Binder mutations against a Chryseobacterium DUF7691 domain-containing protein

The starting design was an 80-residue helical minibinder that lay against its target, a DUF7691 domain-containing protein from Chryseobacterium, mainly through its first and third helices. All structures and binding outcomes described here were predicted by computation, and none came from an assay.

Target sequence: MGYSTQVILTDARKIKAIYGSKNLDYLNSLRYDEYEEYIVFLENRFDVSTGELSVKKLLENILNGDTGSQYTYLILQGQEKWARSALGTVYGYLFMDICYEFGKQINRNDDNWPMLPAHLDEIVTEYKAFFPIPFSDDWPHIFCVERHELDHYEKVFRDAILDRYPHEEDLIKDVDFIFGEARKSNLDLCFVNY

Starting binder sequence: DSSSLKELLELMQKMSDEELAVFLVEQIKRVSKELAAMSSSSDDDDSDDEIKSLRRMLFFLKFIFRFLMKNYFGFDFEDF

The predicted pose of the binder on its target:
Amino acid sequence: MGYSTQVILTDARKIKAIYGSKNLDYLNSLRYDEYEEYIVFLENRFDVSTGELSVKKLLENILNGDTGSQYTYLILQGQEKWARSALGTVYGYLFMDICYEFGKQINRNDDNWPMLPAHLDEIVTEYKAFFPIPFSDDWPHIFCVERHELDHYEKVFRDAILDRYPHEEDLIKDVDFIFGEARKSNLDLCFVNY
Amino acid sequence: DSSSLKELLELMQKMSDEELAVFLVEQIKRVSKELAAMSSSSDDDDSDDEIKSLRRMLFFLKFIFRFLMKNYFGFDFEDF
Repeated sequence: MGYSTQVILTDARKIKAIYGSKNLDYLNSLRYDEYEEYIVFLENRFDVSTGELSVKKLLENILNGDTGSQYTYLILQGQEKWARSALGTVYGYLFMDICYEFGKQINRNDDNWPMLPAHLDEIVTEYKAFFPIPFSDDWPHIFCVERHELDHYEKVFRDAILDRYPHEEDLIKDVDFIFGEARKSNLDLCFVNY
Repeated sequence: DSSSLKELLELMQKMSDEELAVFLVEQIKRVSKELAAMSSSSDDDDSDDEIKSLRRMLFFLKFIFRFLMKNYFGFDFEDF
């Protein structure tokens, strides 16, 4: 099963305002109850306790401005694999959902255009989001660029592509297109490979 | 909608680990295709709610699939 690539044009300022907002009514707008059915299924089907893995709890952590304490606690309790393989992954998916709330995709699924996020691991090694979320060893790989950083990261992406894929003119066109759209729209970028 | 999801999860509950793995691959493909078709066709508000619901379903189908593969089939998705 391969990666899916996305580039989200979104509003980092609105997304940052979610973090620590204490706006618990926002939980209801996300329909987190739909996600809880999947967690109950997981626990029943595999006869496991997911511990504190609850979509409601993860959203509350975001809204309270503290996505790190639960993750750190699980690691200190010797549950690092569970934290990295489940908690981090679900935070990544919730973060993407929030990015979509304030933006739109410009990576067309049927054409895989632009294809640039498929190379994200080769361009950047860091996990970078608009607010703190726990690190995931699995999917999604998220790399966000705020509009004041566009010049810097356009150069980073361009230089990495030219160094590694000098024959791939379409990847350079992707860099131009994606960063151009962000400038034109006065918006921010979220690159996702999930 | 809610009863449709409950029926799906009840079906999945009865499957063997191998049957569930195959089923999840097929459901991930189906939902991905539906999501792509809806994302390209409209910005209707009702369509937006359906897109959000399908995206959330896709996320959790992939999560369940990865959990199953890692913990019961011994896969490591680090270099897939």

On the binder's first helix, L5, L9 and M12 covered target E37, Y38 and F41. The third helix laid F59, F60, F63, I64 and F67 along a largely aromatic target surface that included Y35, Y38, F41, F46 and Y93. Salt bridges bordered this patch. Each mutant was made from the baseline, the best design up to that point, and compared with it.

1. The first mutant changed L to A at position 9 and F to Y at position 60. L9 had rested against target E37, Y38 and F41, and F60 against target Y35, Y38 and V90. Predicted affinity decreased, so the starting design remained the baseline. A9 only grazed target E37 and F41, and Y60 lost target V90. Either a smaller side chain or a hydroxyl in a hydrophobic pocket could have been responsible.

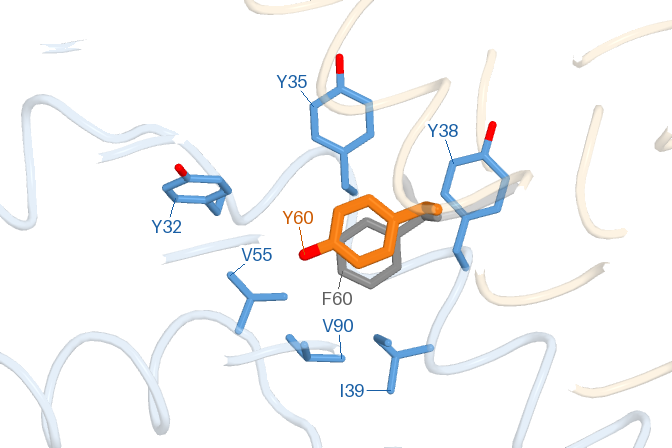
F to Y at binder position 60 near target Y35, Y38 and V90, with the old side chain gray, the new one orange and target residues blue. Only one of the repeated predictions is pictured each time, with dashes for its possible hydrogen bonds; the text goes by what most predictions agree on, which may be fewer bonds.

2. R55, which lay against target Y100, was the only residue changed here, R to L at position 55. The calculation disfavored this mutant, and it was dropped. L55 touched target Q6 and W113 instead, while binder K52 moved onto target Y100 and lost its salt bridge to target E101. Arginine's long, charged side chain probably suited the tyrosine ring better and helped keep its neighbor in place.

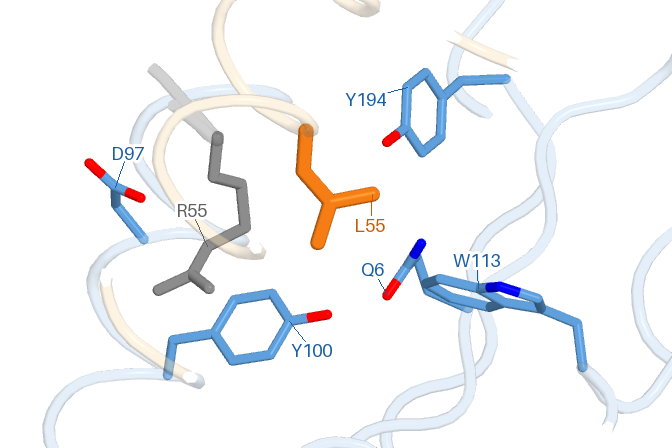
R to L at binder position 55, with target Q6, Y100 and W113.

3. Next came D to E at position 17 and I to L at position 64. D17 had formed a salt bridge with target R45, and I64 had touched target F41. The pair was expected to reduce affinity and was not kept. E17 preserved the bridge, and L64 reached both target F41 and F46, so these contacts offered no clear explanation.

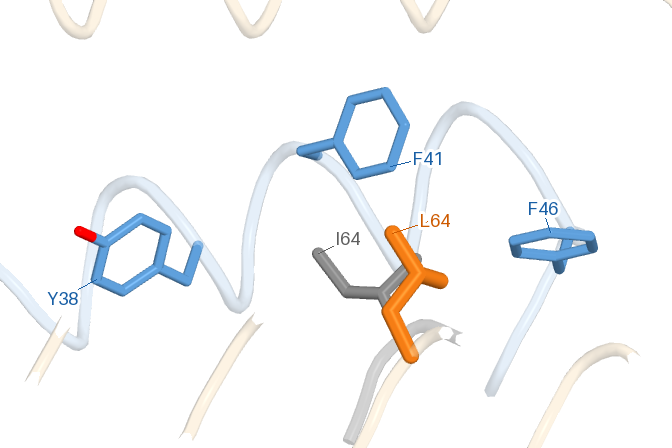
I to L at binder position 64, with target Y38, F41 and F46.

4. This mutant combined L to A at position 9 with R to M at position 55, replacing the side chains that met target E37, Y38 and F41 and target Y100, respectively. By the model it was far less likely to bind, and the baseline stood. No reliable bound arrangement emerged. Both positions had been changed in earlier disfavored mutants, and weakening two separate parts of the interface may have compounded the cost.

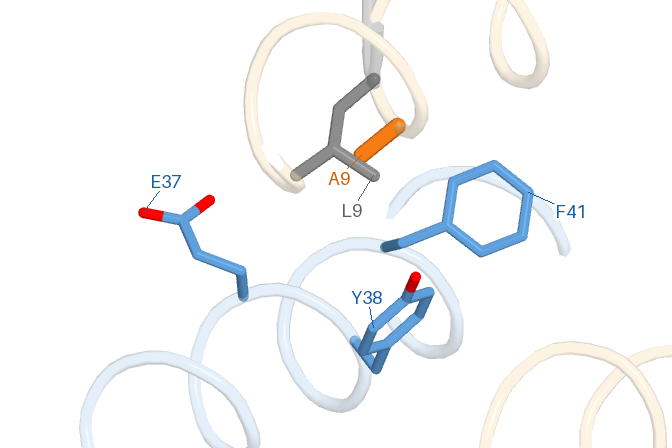
L to A at binder position 9, with target E37, Y38 and F41.

5. The mutations were R to K at position 56 and K to L at position 70. R56 had bridged target E34 and D97 while touching Y35, and K70 had paired with target D138. Predicted affinity fell, and neither mutation was retained. K56 kept only target Y35, and L70 made no lasting contact. The lost salt bridges were the likely cause, though the two positions' shares were unknown. Lysine keeps the charge but lacks the broad guanidinium group that lets arginine engage two acids at once.

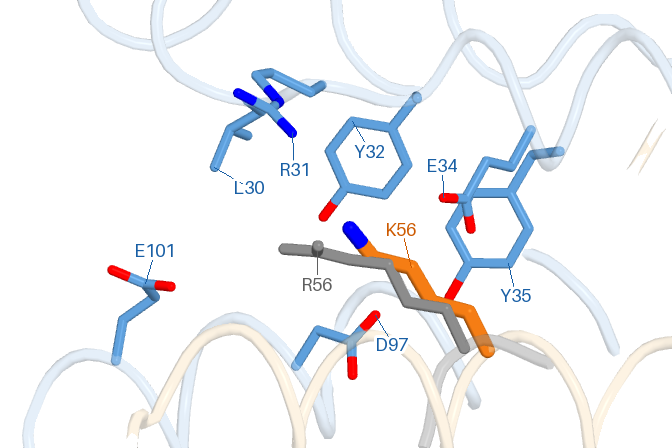
R to K at binder position 56, with target E34, Y35 and D97.

6. F to V at position 63 was paired with F to Y at position 77. F63 had sat against target L42, A86 and T89, whereas F77 only brushed target Y3. Predicted affinity was essentially unchanged, and the baseline stayed. V63 met target T89 and Y93, and Y77 lay just within reach of target D138. A smaller hydrophobic residue apparently sufficed at 63.

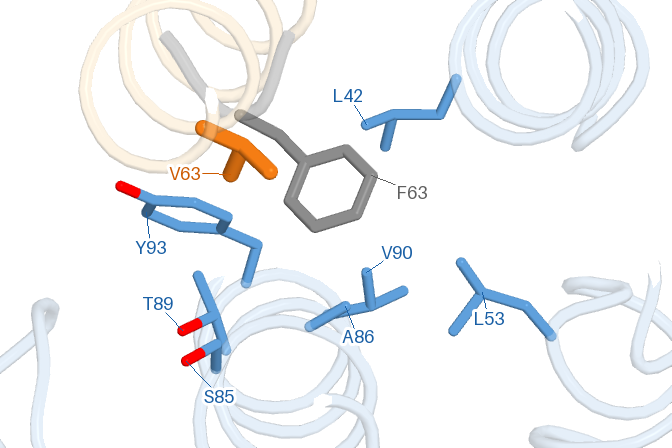
F to V at binder position 63, with target L42, A86, T89 and Y93.

7. This mutant carried F to Y at position 59 and K to R at position 70. F59 had contacted target Y93, M96 and Y194, and K70 had bridged to target D138. The calculation favored the pair, which became the baseline. Y59 kept those neighbors and added a backbone hydrogen bond with target Y93, and R70 kept the bridge. Binder F60 and F63 also gained contact with target Y93. A closer fit around that tyrosine may have explained the gain, but neither mutation was tested alone.

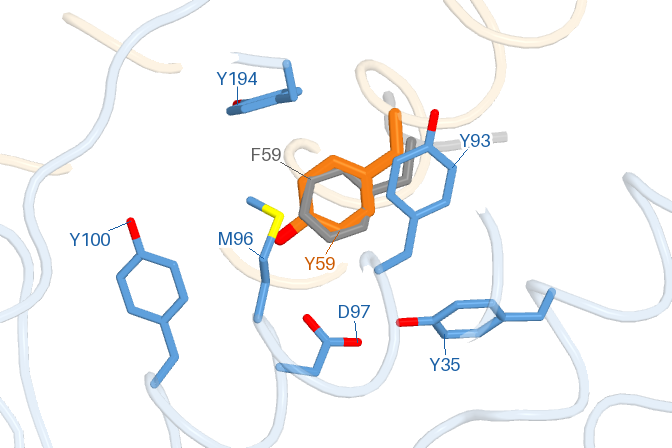
F to Y at binder position 59, with target Y93, M96 and Y194.

8. A single mutation, M to R at position 12, replaced a side chain that rested on target F41. Predicted affinity decreased sharply, and the mutant was discarded. The model could not place the binder with confidence. Most likely a charged group was poorly tolerated where methionine had covered a hydrophobic ring.

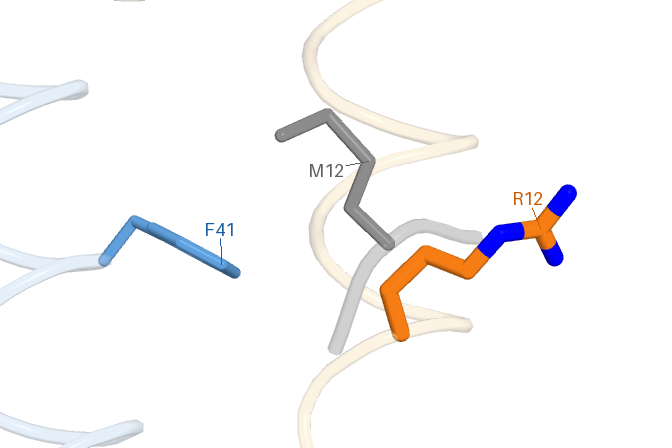
M to R at binder position 12, with target F41.

9. Here I to M at position 64 accompanied R to Q at position 66. In the baseline, I64 touched target F41 and F46, while R66 hydrogen-bonded to target Y93, bridged to D138 and lay against W139. This mutant was strongly disfavored by the calculation and was set aside. M64 kept its partners and added target L42, but Q66 retained only a simple contact with target D138. Losing the arginine's network seemed the likelier cause, although the earlier mutant at position 64 had also been disfavored.

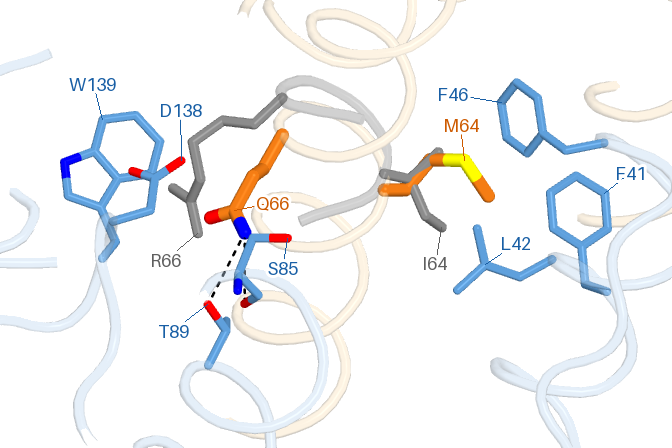
R to Q at binder position 66 and I to M at 64, with target F41, F46, D138 and W139.

10. L to F at position 35 was combined with F to Y at position 60. Binder L35 had only skimmed target W113, and F60 sat among target Y35, Y38 and Y93. The model rated this mutant less likely to bind, so the baseline held. F35 lightly touched target Q6 and Y194, and Y60 kept the same tyrosine neighbors, leaving the loss unexplained by these contacts. Both mutants containing Y60 had been disfavored, which suggested, without isolating it, that the hydroxyl was unwelcome.

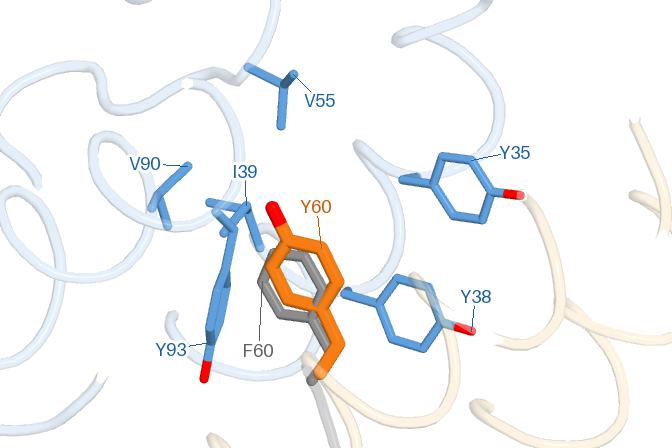
F to Y at binder position 60, with target Y35, Y38 and Y93.

11. The next mutant changed L to V at position 35 and F to W at position 80. L35 had been marginally in contact with target W113, and F80 lay by target D137 and D138. The calculation showed no real preference, and neither mutation was adopted. V35 had no persistent partner, while W80 shifted to target M1 and W139, making a backbone hydrogen bond with the latter. The binder's end seemed to trade one set of contacts for an equivalent one.

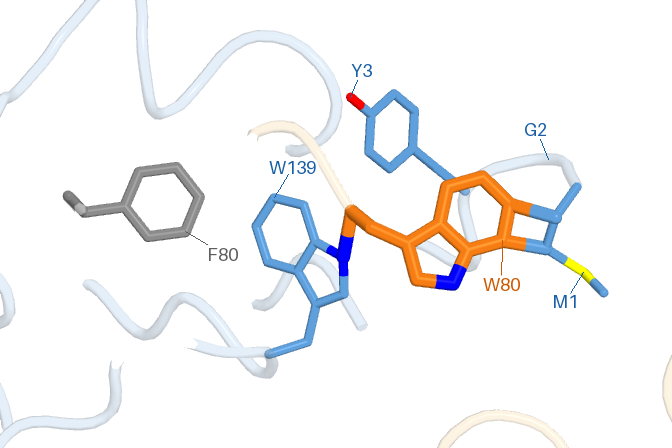
F to W at binder position 80, with the old binder laid onto the new pose and target M1 and W139 drawn.

12. M to K at position 57 altered a residue that touched target Y38. Predicted affinity stayed about level, and the baseline was retained. K57 still lay against that ring, presumably using its hydrocarbon stem as methionine had while leaving its charge exposed to solvent.

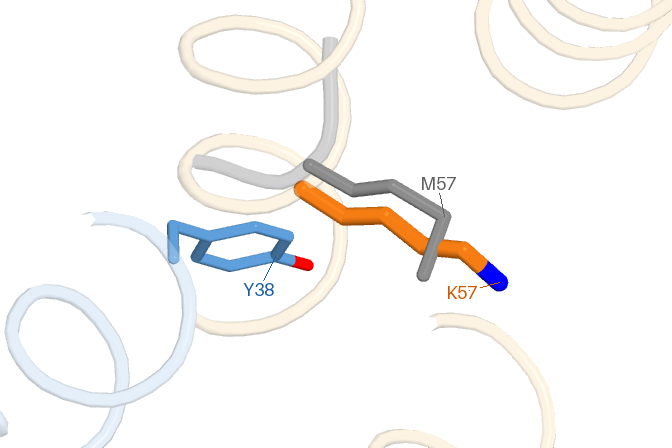
M to K at binder position 57, with target Y38.

13. F to R at position 67 replaced a ring that, in the baseline, contacted target F46. This mutation was expected to enhance affinity and was carried forward. R67 kept target F46, reached W82 and hydrogen-bonded to S85. On the first helix, binder K6 gained a salt bridge to target E37, and binder Q13 a backbone hydrogen bond with target R45. Arginine probably suited this mixed site because it could lie along aromatic rings while its tip found a polar partner.

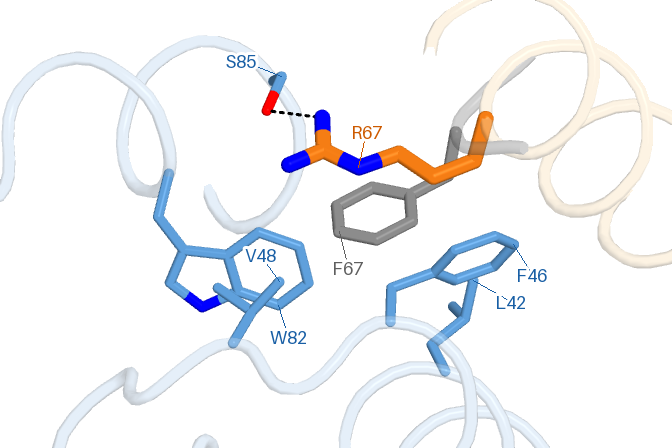
F to R at binder position 67, with target F46, W82 and S85.

14. K to R at position 29 came with F to M at position 63. K29 had just reached target M1, and F63 touched target L42, S85, A86, T89 and Y93. The mutant was about as likely to bind, by the model, and did not replace the baseline. R29 had no stable contact, and M63 kept target L42, T89 and Y93. As with valine, position 63 appeared to tolerate a hydrophobic side chain without a ring.

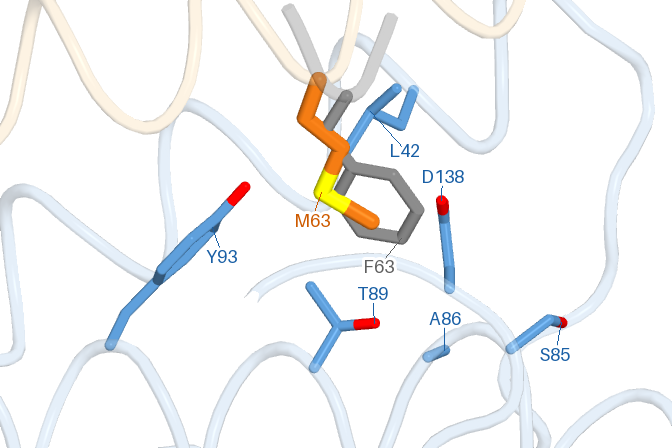
F to M at binder position 63, with target L42, T89 and Y93.

15. This mutant changed D to N at position 17 and L to H at position 58. D17 had bridged to target R45, and L58 had leaned on target Y194. Predicted affinity increased, and both mutations were kept. N17 hydrogen-bonded to target R45, H58 added a hydrogen bond to its contact with target Y194, and binder Y59 gained contact with target D97. Histidine plausibly matched the partly polar tyrosine better than leucine did, but the credit could not be divided between the mutations.

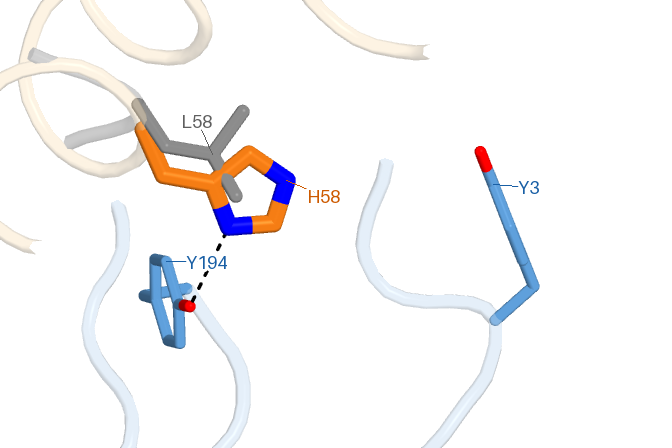
L to H at binder position 58, with target Y3 and Y194.

Mutant 15 was the best design overall, with a confidently modelled interface and a large predicted advantage over the start. It carried N17, H58, Y59, R67 and R70.

Final binder sequence: DSSSLKELLELMQKMSNEELAVFLVEQIKRVSKELAAMSSSSDDDDSDDEIKSLRRMHYFLKFIFRRLMRNYFGFDFEDF

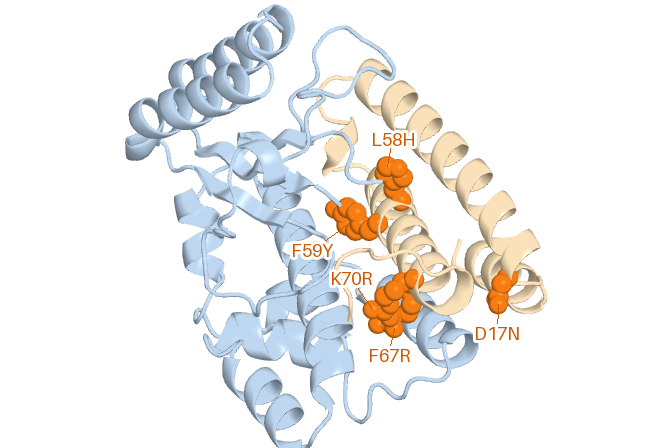
The final complex, with the target pale blue, the binder pale orange and side chains that differ from the start as orange spheres.

Overall, the predictions favored hydrophobic cover for target Y35, Y38 and F41, supplied by binder L9, M12, F60 and I64. They favored arginine at binder position 55 beside target Y100, at 56 between target E34 and D97, and at 66 by target Y93, D138 and W139. Side chains offering both surface contact and hydrogen bonding were preferred at 67, by target F46 and S85, and probably at 58 and 59, by target Y194 and Y93. N17 and R70 arrived only alongside other mutations, so their own value was uncertain. Binder position 63 accepted other hydrophobic residues, and 57 accepted lysine. The clearest mutations to avoid were arginine at 12 and leucine at 55. On evidence from paired mutations, the predictions also argued against shrinking L9, adding a hydroxyl at 60, and giving up the salt bridges of R56 or R66.